The target is a DUF6702 family protein from unclassified Psychrosphaera, possibly a single domain of it.

Target sequence: MTYRWFTLIPFLIVLLMSNSAAAHKLKSAFSIVLFNERTGFLEVMHRYSLHDAEEAAQELFKGKSDIIDDPKTQQKFADYIMSNFQIRDENKQPIPLNFVGSQNDAGYFWIYQDYKLTRQYKWIEIKQLALTELWREQMNAVNVENSGQTSTVTFSAGDNWQRVITQVNSKLN

Starting nanobody, numbered sequentially along the chain: QVQLQESGGGLVQAGGSLRLSCAASGSTFSIRVMGWYRQAPGKQREFVAISFGSFTFYAGSVKGRFTISRDNAKNTVYLQMNSLEPEDTAVYYCNVLRGIEQYWGQGTQVTVSA

The predicted pose of the binder on its target:
């Protein structure tokens, strides 16, 4: 007599639930990079939990760490995020993102950037290492949205440039 | 340097609809982020919706009932409010971001009767 049905299901469920619970406490950030063909802009949004942004500002800027009420602290944090988020083209030349605005709202700190597209790209390379020097568990996710397709790349401490294919069709040239 | 003018507020019965408009004028170049906030009597101003390029974000209490849209050629943002509830009663403010600067309108009253 061989019984194997009961040992697989409970074990898998426990493992999946444990991983999901741990993910709720991770230091994390989220960004979207959108190629907006209708406007002709590359549109970028960054989202950090306001709690994490406040803690980071206290570590990074010491003694001037009121991200909630101090516009200078908000600007310093936005500048830090933007200096640690980079996009480059096929020739490793920077794509120079413009600062559009930032705000703290709904429990998050938001940073907005854009860039007027002058051509199509075969691929871009992204590096998003913000806060990874403060927290080894920091996980930065970046969604790249182009022509209805979404690619996701993630960054942890010690990661480097990651390539995202952005050419949709051979007729683009 | 940016002036904001809201319109479209008023009195409406529960379950009804209103459409708010907000036009930006003055130094309007590079306005990419526009949105709506609201303030009920005795409460703090709260986020309602924001538009940045193709991105739209909503407060949980209005998601599925309210729709933000914009006409970039006119520097105008709209808020379509459907299935209105008495708890939506507030002064609604238009908001624009330029860098870390925020610009606010004078507000428009929305009153939802039971």
């Amino acid at each position: 007599m061989t019984y194997r049905w009961f040992t697989l299901i409970p074990f898998l469920i426990v493992l999946l639930m444990s991983n999901s619970a741990a993910a709720h406490k991770l230091k994390s950030a989220f960004s979207i990079v959108l190629f907006n063909e209708r406007t002709g802009f590359l549109e970028v949004m960054h989202r950090y939990s306001l709690h994490d942004a406040e803690e980071a500002a206290q570590e990074l800027f010491k003694g001037k760490s009121d991200i909630i009420d101090d516009p200078k602290t908000q600007q310093k944090f936005a500048d830090y995020i933007m200096s640690n988020f980079q996009i480059r083209d096929e020739n490793k030349q920077p794509i120079p993102l413009n600062f559009v605005g930032s705000q703290n709202d709904a429990g998050y700190f938001w940073i907005y950037q854009d860039y007027k597209l002058t051509r199509q790209y075969k691929w871009i390379e992204i590096k998003q290492l913000a806060l990874t020097e403060l927290w080894r568990e920091q996980m930065n996710a970046v969604n790249v949205e182009n022509s209805g397709q979404t690619s996701t790349v993630t960054f942890s401490a010690g990661d480097n440039w990651q390539r995202v294919i952005t050419q949709v069709n051979s007729k683009l040239n | 340097q940016v002036q904001l003018q809201e319109s479209g507020g008023g009195l409406v019965q529960a379950g009804g609809s209103l459409r708010l408009s907000c036009a930006a004028s003055g130094s309007t170049f590079s306005i990419r982020v526009m949105g709506w906030y609201r303030q009920a009597p005795g409460k703090q101003r709260e986020f309602v919706a924001i538009s940045f390029g193709s991105f739209t974000f909503y407060a949980g209490s209005v998601k599925g009932r309210f729709t933000i849209s914009r006409d970039n050629a006119k520097n105008t943002v709209y808020l379509q409010m459907n299935s209105l509830e008495p708890e939506d009663t507030a002064v609604y403010y238009c908001n624009v971001l330029r860098g870390i600067e925020q610009y606010w309108g004078q507000g428009t009253q929305v009153t939802v009767s039971a």

Every structure and binding change here comes from computer prediction, with no laboratory measurement behind it.

Problem. With the starting nanobody as the template, what follows from F52H and F57I, both in CDR2?

Solution. The mutant is predicted to bind far worse, with no reliable placement on the target. In the template, F52 rests against target E43, V100 and Y112, and F57 against target W110. Histidine is more polar and isoleucine lacks a flat ring, so either could weaken this packing.

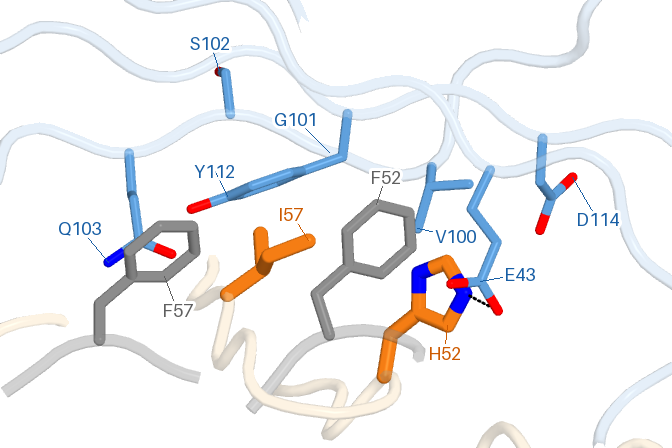
F52H and F57I near target E43, V100 and Y112, with old side chains gray, new ones orange and target residues blue. The close-ups each come from a single predicted structure, whose polar contacts are dashed; the text follows the consensus of the predictions, so the two can differ.

Problem. What if R32D in CDR1 accompanies F52Y?

Solution. This is a far poorer predicted binder, and its position is uncertain. Binder R32 forms salt bridges with target E43 and D114, so aspartate would set like charges together. Tyrosine also adds a hydroxyl to a packed ring, and the two effects cannot be separated.

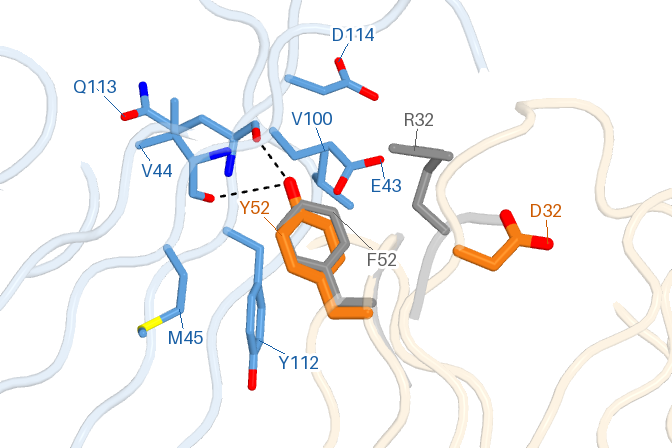
R32D and F52Y with target E43, V100, Y112 and D114.

Problem. How do F52M and F57N fare together?

Solution. The pair is predicted to be deleterious. Binder M52 still touches target V100 and Y112 but loses E43, while N57 stays against target W110 and hydrogen-bonds to D105. Binder I50 reaches target Q103, but binder L97 loses both Q103 and Y112. The new polar bond apparently cannot make up for the altered packing.

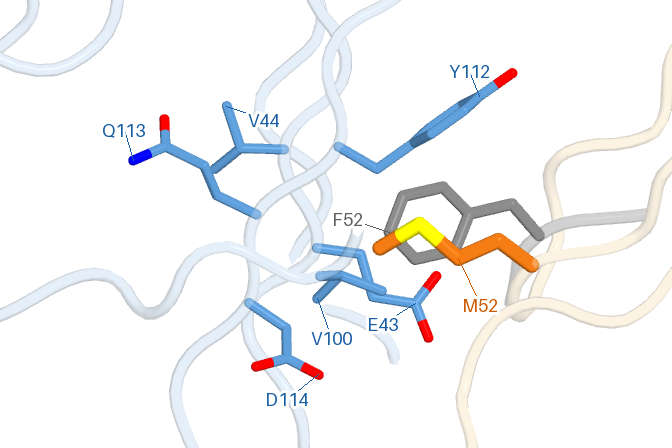
F52M beside target E43, V100 and Y112.

Problem. Now take R32F with G99Y in CDR3. What happens?

Solution. The mutant is predicted to bind much worse, and no dependable complex emerges. Phenylalanine cannot reproduce the salt bridges of R32. Binder G99 hydrogen-bonds, backbone to backbone, with target V100 and S102, a close approach that a large ring might obstruct.

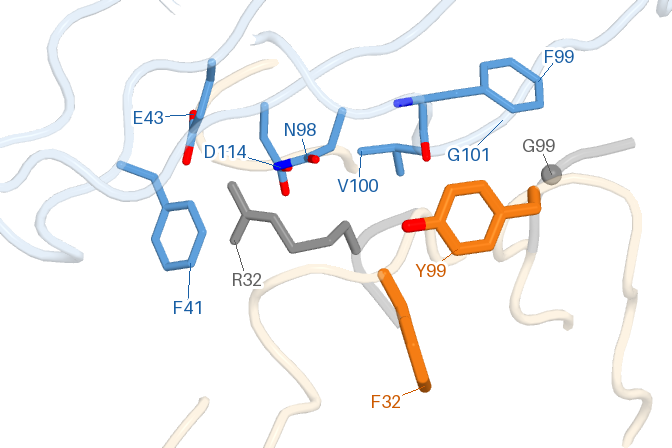
R32F and G99Y around target E43, V100, G101 and D114.

Problem. What is the effect of V33Q in CDR1 with L97N in CDR3?

Solution. It is predicted to be strongly deleterious, leaving the binding mode unresolved. Both original side chains lie against target Y112, and L97 also meets target Q103. Amides are costly to bury without hydrogen-bond partners, so they may suit this aromatic surface poorly.

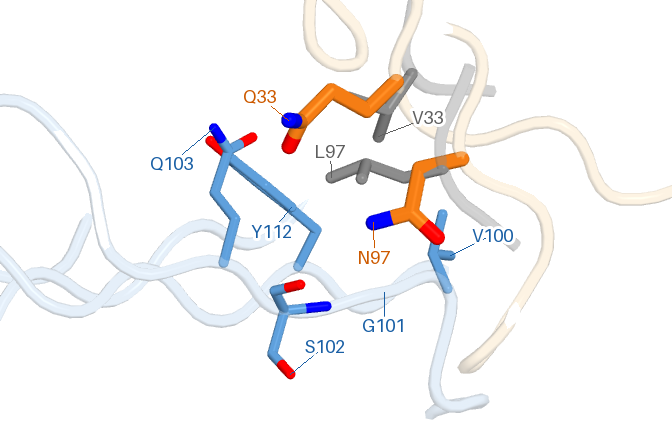
V33Q and L97N, overlaid on the template's pose, with target Q103 and Y112.

Problem. Suppose we combine F55I in CDR2 with L97W. How does that compare?

Solution. This is a better predicted binder and becomes the template. Binder I55 keeps target I32, L34, E43 and M45 and adds V44, suggesting that a branched side chain suits these largely hydrophobic strand residues. W97 exchanges target Q103 and Y112 for V100, G101 and S102. Binder S54 gains target L34 and binder F57 gains target R47, while binder I100 loses target Q75 and F99. This mutant alone cannot tell us which mutation helps.

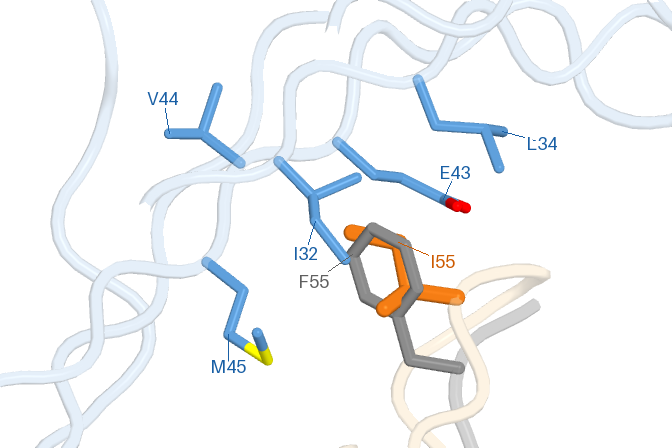
F55I among target I32, L34, E43, V44 and M45.

Problem. On this template, what do V33N and F52Y do?

Solution. They are predicted to be highly deleterious, and the nanobody has no trustworthy placement. V33 and F52 both contact target Y112, with F52 also meeting target E43, V100 and Q113. Each mutation adds polarity to this cluster, a plausible cost, although neither is tested alone.

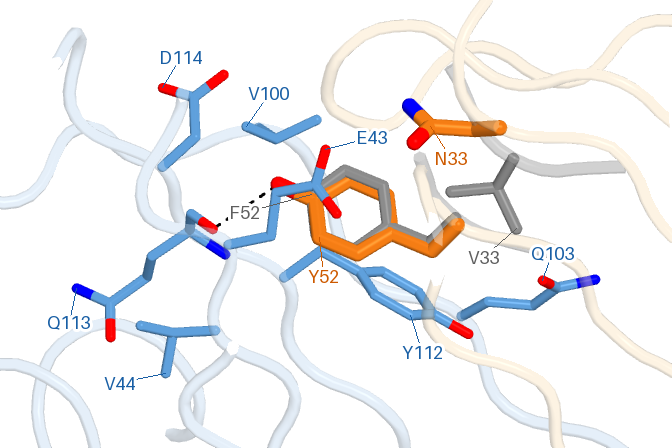
V33N and F52Y near target E43, V100, Y112 and Q113.

Problem. What about R32E and V33D, side by side in CDR1?

Solution. Binding is predicted to be far worse, without a credible docked structure. Binder R32 now lies on target V100 and pairs with D114, which glutamate would probably repel. Aspartate at 33 would put a charge where valine covers target Y112.

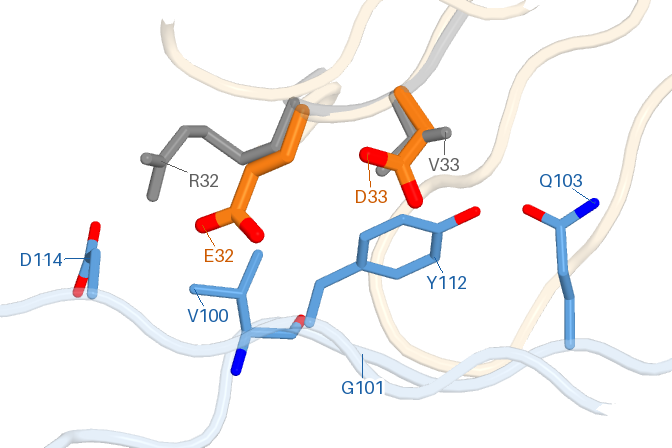
R32E and V33D, overlaid on the template's pose, with target V100, Y112 and D114.

Problem. Where do S54I and F57R, both in CDR2, take us?

Solution. They give a poorer predicted binder that sits differently on the target. I54 keeps target L34 but loses the hydrogen bonds to N36 and E43. R57 retains target W110, forms a salt bridge with D105 and hydrogen-bonds to Y112, but gives up F30 and R47. In the binder's framework, Y37 loses target D105, while F47 gains it along with Q103. The added polar contacts seem not to repay the rearrangement.

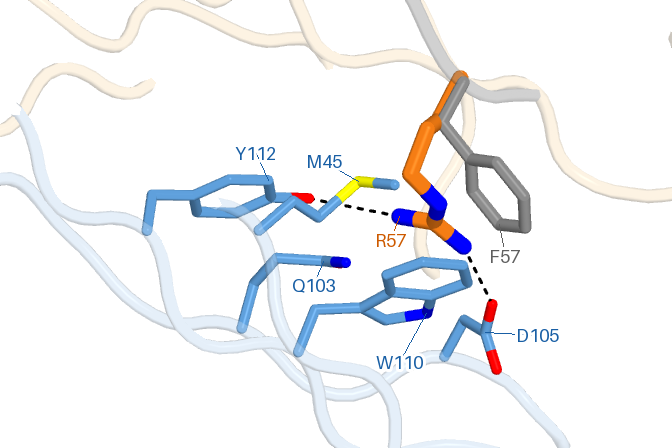
F57R with target D105, W110 and Y112, the old binder overlaid on the new pose.

Problem. How does the template respond to I55K with G99M?

Solution. The mutant is predicted to bind much worse, and its orientation cannot be established. Lysine brings a charge to the patch around target I32, L34 and M45. Binder G99 only grazes target V100 and G101 here, but methionine could still crowd that strand or restrict the loop.

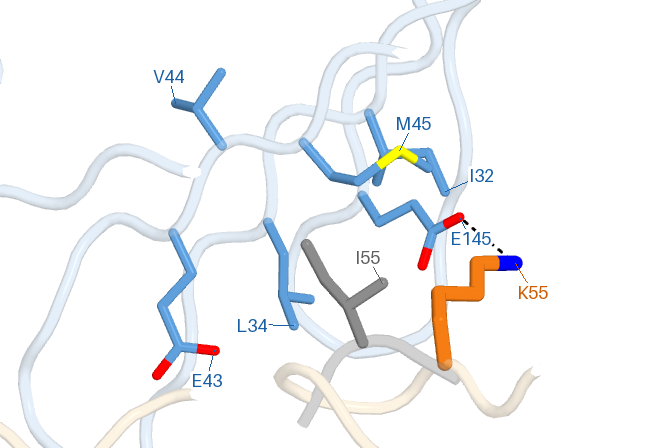
I55K against target I32, L34, E43 and M45.

Problem. What comes of S30G in CDR1 with S54G?

Solution. The pair is predicted to be beneficial, and both mutations enter the template. Binder position 30 has no persistent target contact before or after. G54 loses target L34 and N36 but keeps the backbone hydrogen bond to E43. Binder W97 gains a hydrogen bond to target Q103 and leaves G101. These contacts do not clearly explain the gain; glycine may let either loop settle more comfortably.

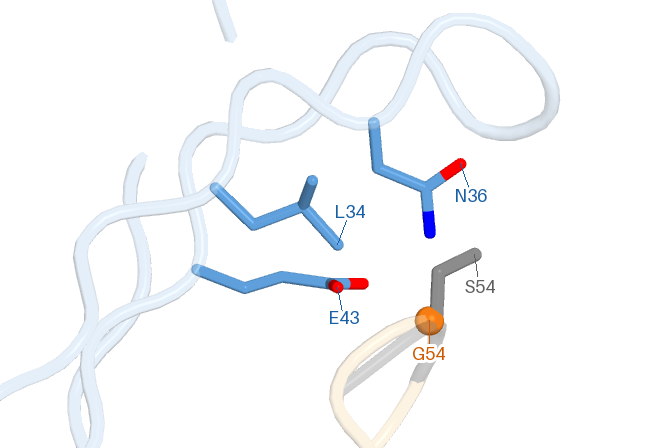
S54G beside target L34, N36 and E43.

Problem. What does F57K do by itself?

Solution. It is predicted to be severely deleterious. Binder F57 spreads across target F30, M45, R47 and W110, whereas lysine keeps only W110 and forms a salt bridge with D105. The nanobody shifts, its F47 and I50 leaving target W110 and its I55 leaving target V44. New contacts, including binder R32 with target F41, do not compensate. Asparagine and arginine at 57 also reached D105 in poorer mutants, so the ring's broad packing appears more valuable than that bond.

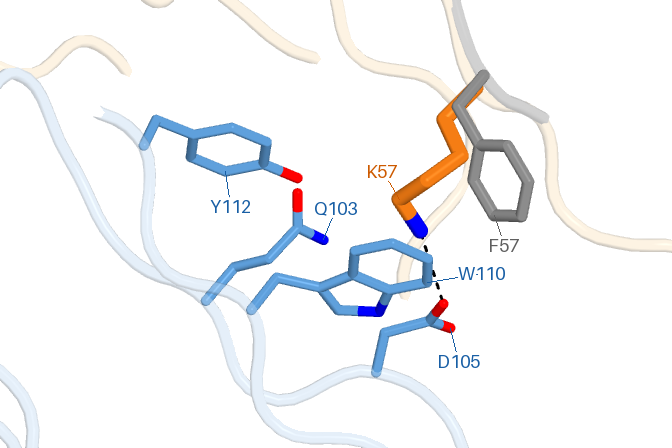
F57K with target D105 and W110, the old binder overlaid on the new pose.

Problem. How do G54D and G99Q compare with the template?

Solution. They make a much poorer predicted binder, with no convincing fit to the target. Both glycines use their backbones for hydrogen bonding, G54 with target E43 and G99 with target S102. Side chains could disturb either approach, and aspartate would also bring negative charge near E43.

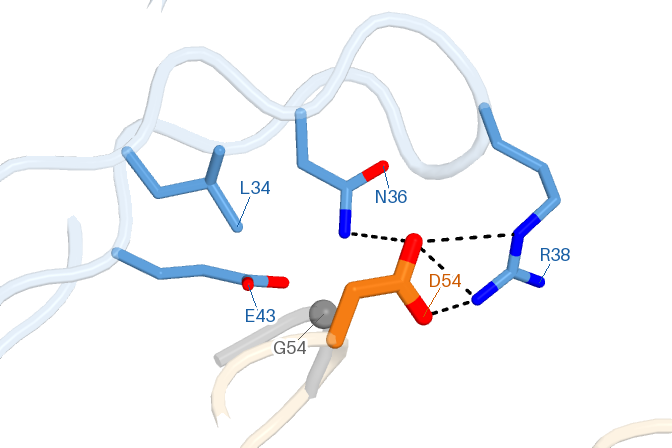
G54D near target L34, N36, R38 and E43.

Problem. What happens with W97L, which restores the starting residue?

Solution. The mutant is predicted to bind far better and becomes the template. Binder W97 packs against target S102 and Q103, hydrogen-bonding to the latter. Leucine loses that bond but keeps both contacts and adds target G101 and Y112. Binder N95 and Q102 now hydrogen-bond to target Q103 as binder Y37 lets go, and binder I100 regains target F99. A compact hydrophobic residue seems to seat CDR3 better. This also suggests that F55I drove the earlier gain, although the intervening glycines leave some doubt.

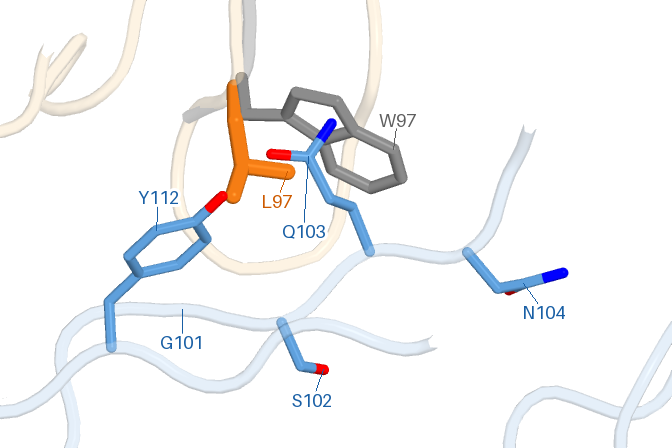
W97L against target G101, S102, Q103 and Y112.

Problem. What do G53T and G54Y bring to CDR2?

Solution. Together they are predicted to be strongly deleterious. Binder G53 only brushes target N36 and E43, while threonine packs against E43 and hydrogen-bonds to it. Y54 meets target N36 and R38 but loses the backbone hydrogen bond to E43. The added bulk may distort the turn, though the contacts do not settle which mutation is responsible.

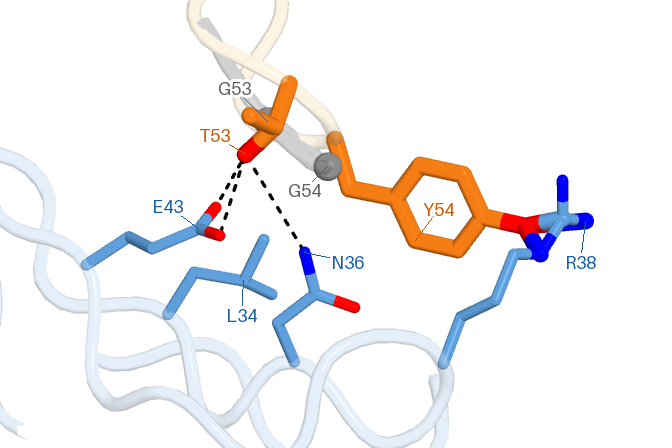
G53T and G54Y with target N36, R38 and E43.

The best design carries S30G, S54G and F55I, with leucine back at 97. It is predicted to bind far better than the starting nanobody, with a confidently modelled interface.

Final sequence: QVQLQESGGGLVQAGGSLRLSCAASGSTFGIRVMGWYRQAPGKQREFVAISFGGITFYAGSVKGRFTISRDNAKNTVYLQMNSLEPEDTAVYYCNVLRGIEQYWGQGTQVTVSA

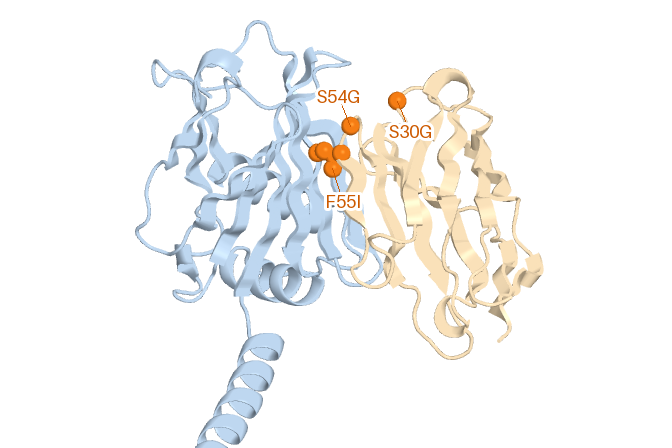
The final complex, with the target pale blue, the binder pale orange and side chains that differ from the start as orange spheres.

For this target, the predictions favor hydrophobic coverage of its strands. On the binder, that means phenylalanine at 57 against target F30, M45, R47 and W110, and isoleucine at 55 against target I32, L34 and M45. Binder V33, F52 and L97 gather around target Y112. Arginine at 32 supplies a positive charge for target D114, and glycines at 54 and 99 allow backbone hydrogen bonds to target E43 and S102. In the final model, binder N95 and Q102 also hydrogen-bond to target Q103, and framework R45 pairs with target D105.

The predictions most directly disfavor lysine at 57 and tryptophan at 97. With less certainty, because the mutations come in pairs, they argue against losing the positive charge at 32, adding polarity at 33, 52, 55 or 97, and adding bulk at 53, 54 or 99. They generally favor preserving the hydrophobic packing over trading it for a new salt bridge or hydrogen bond.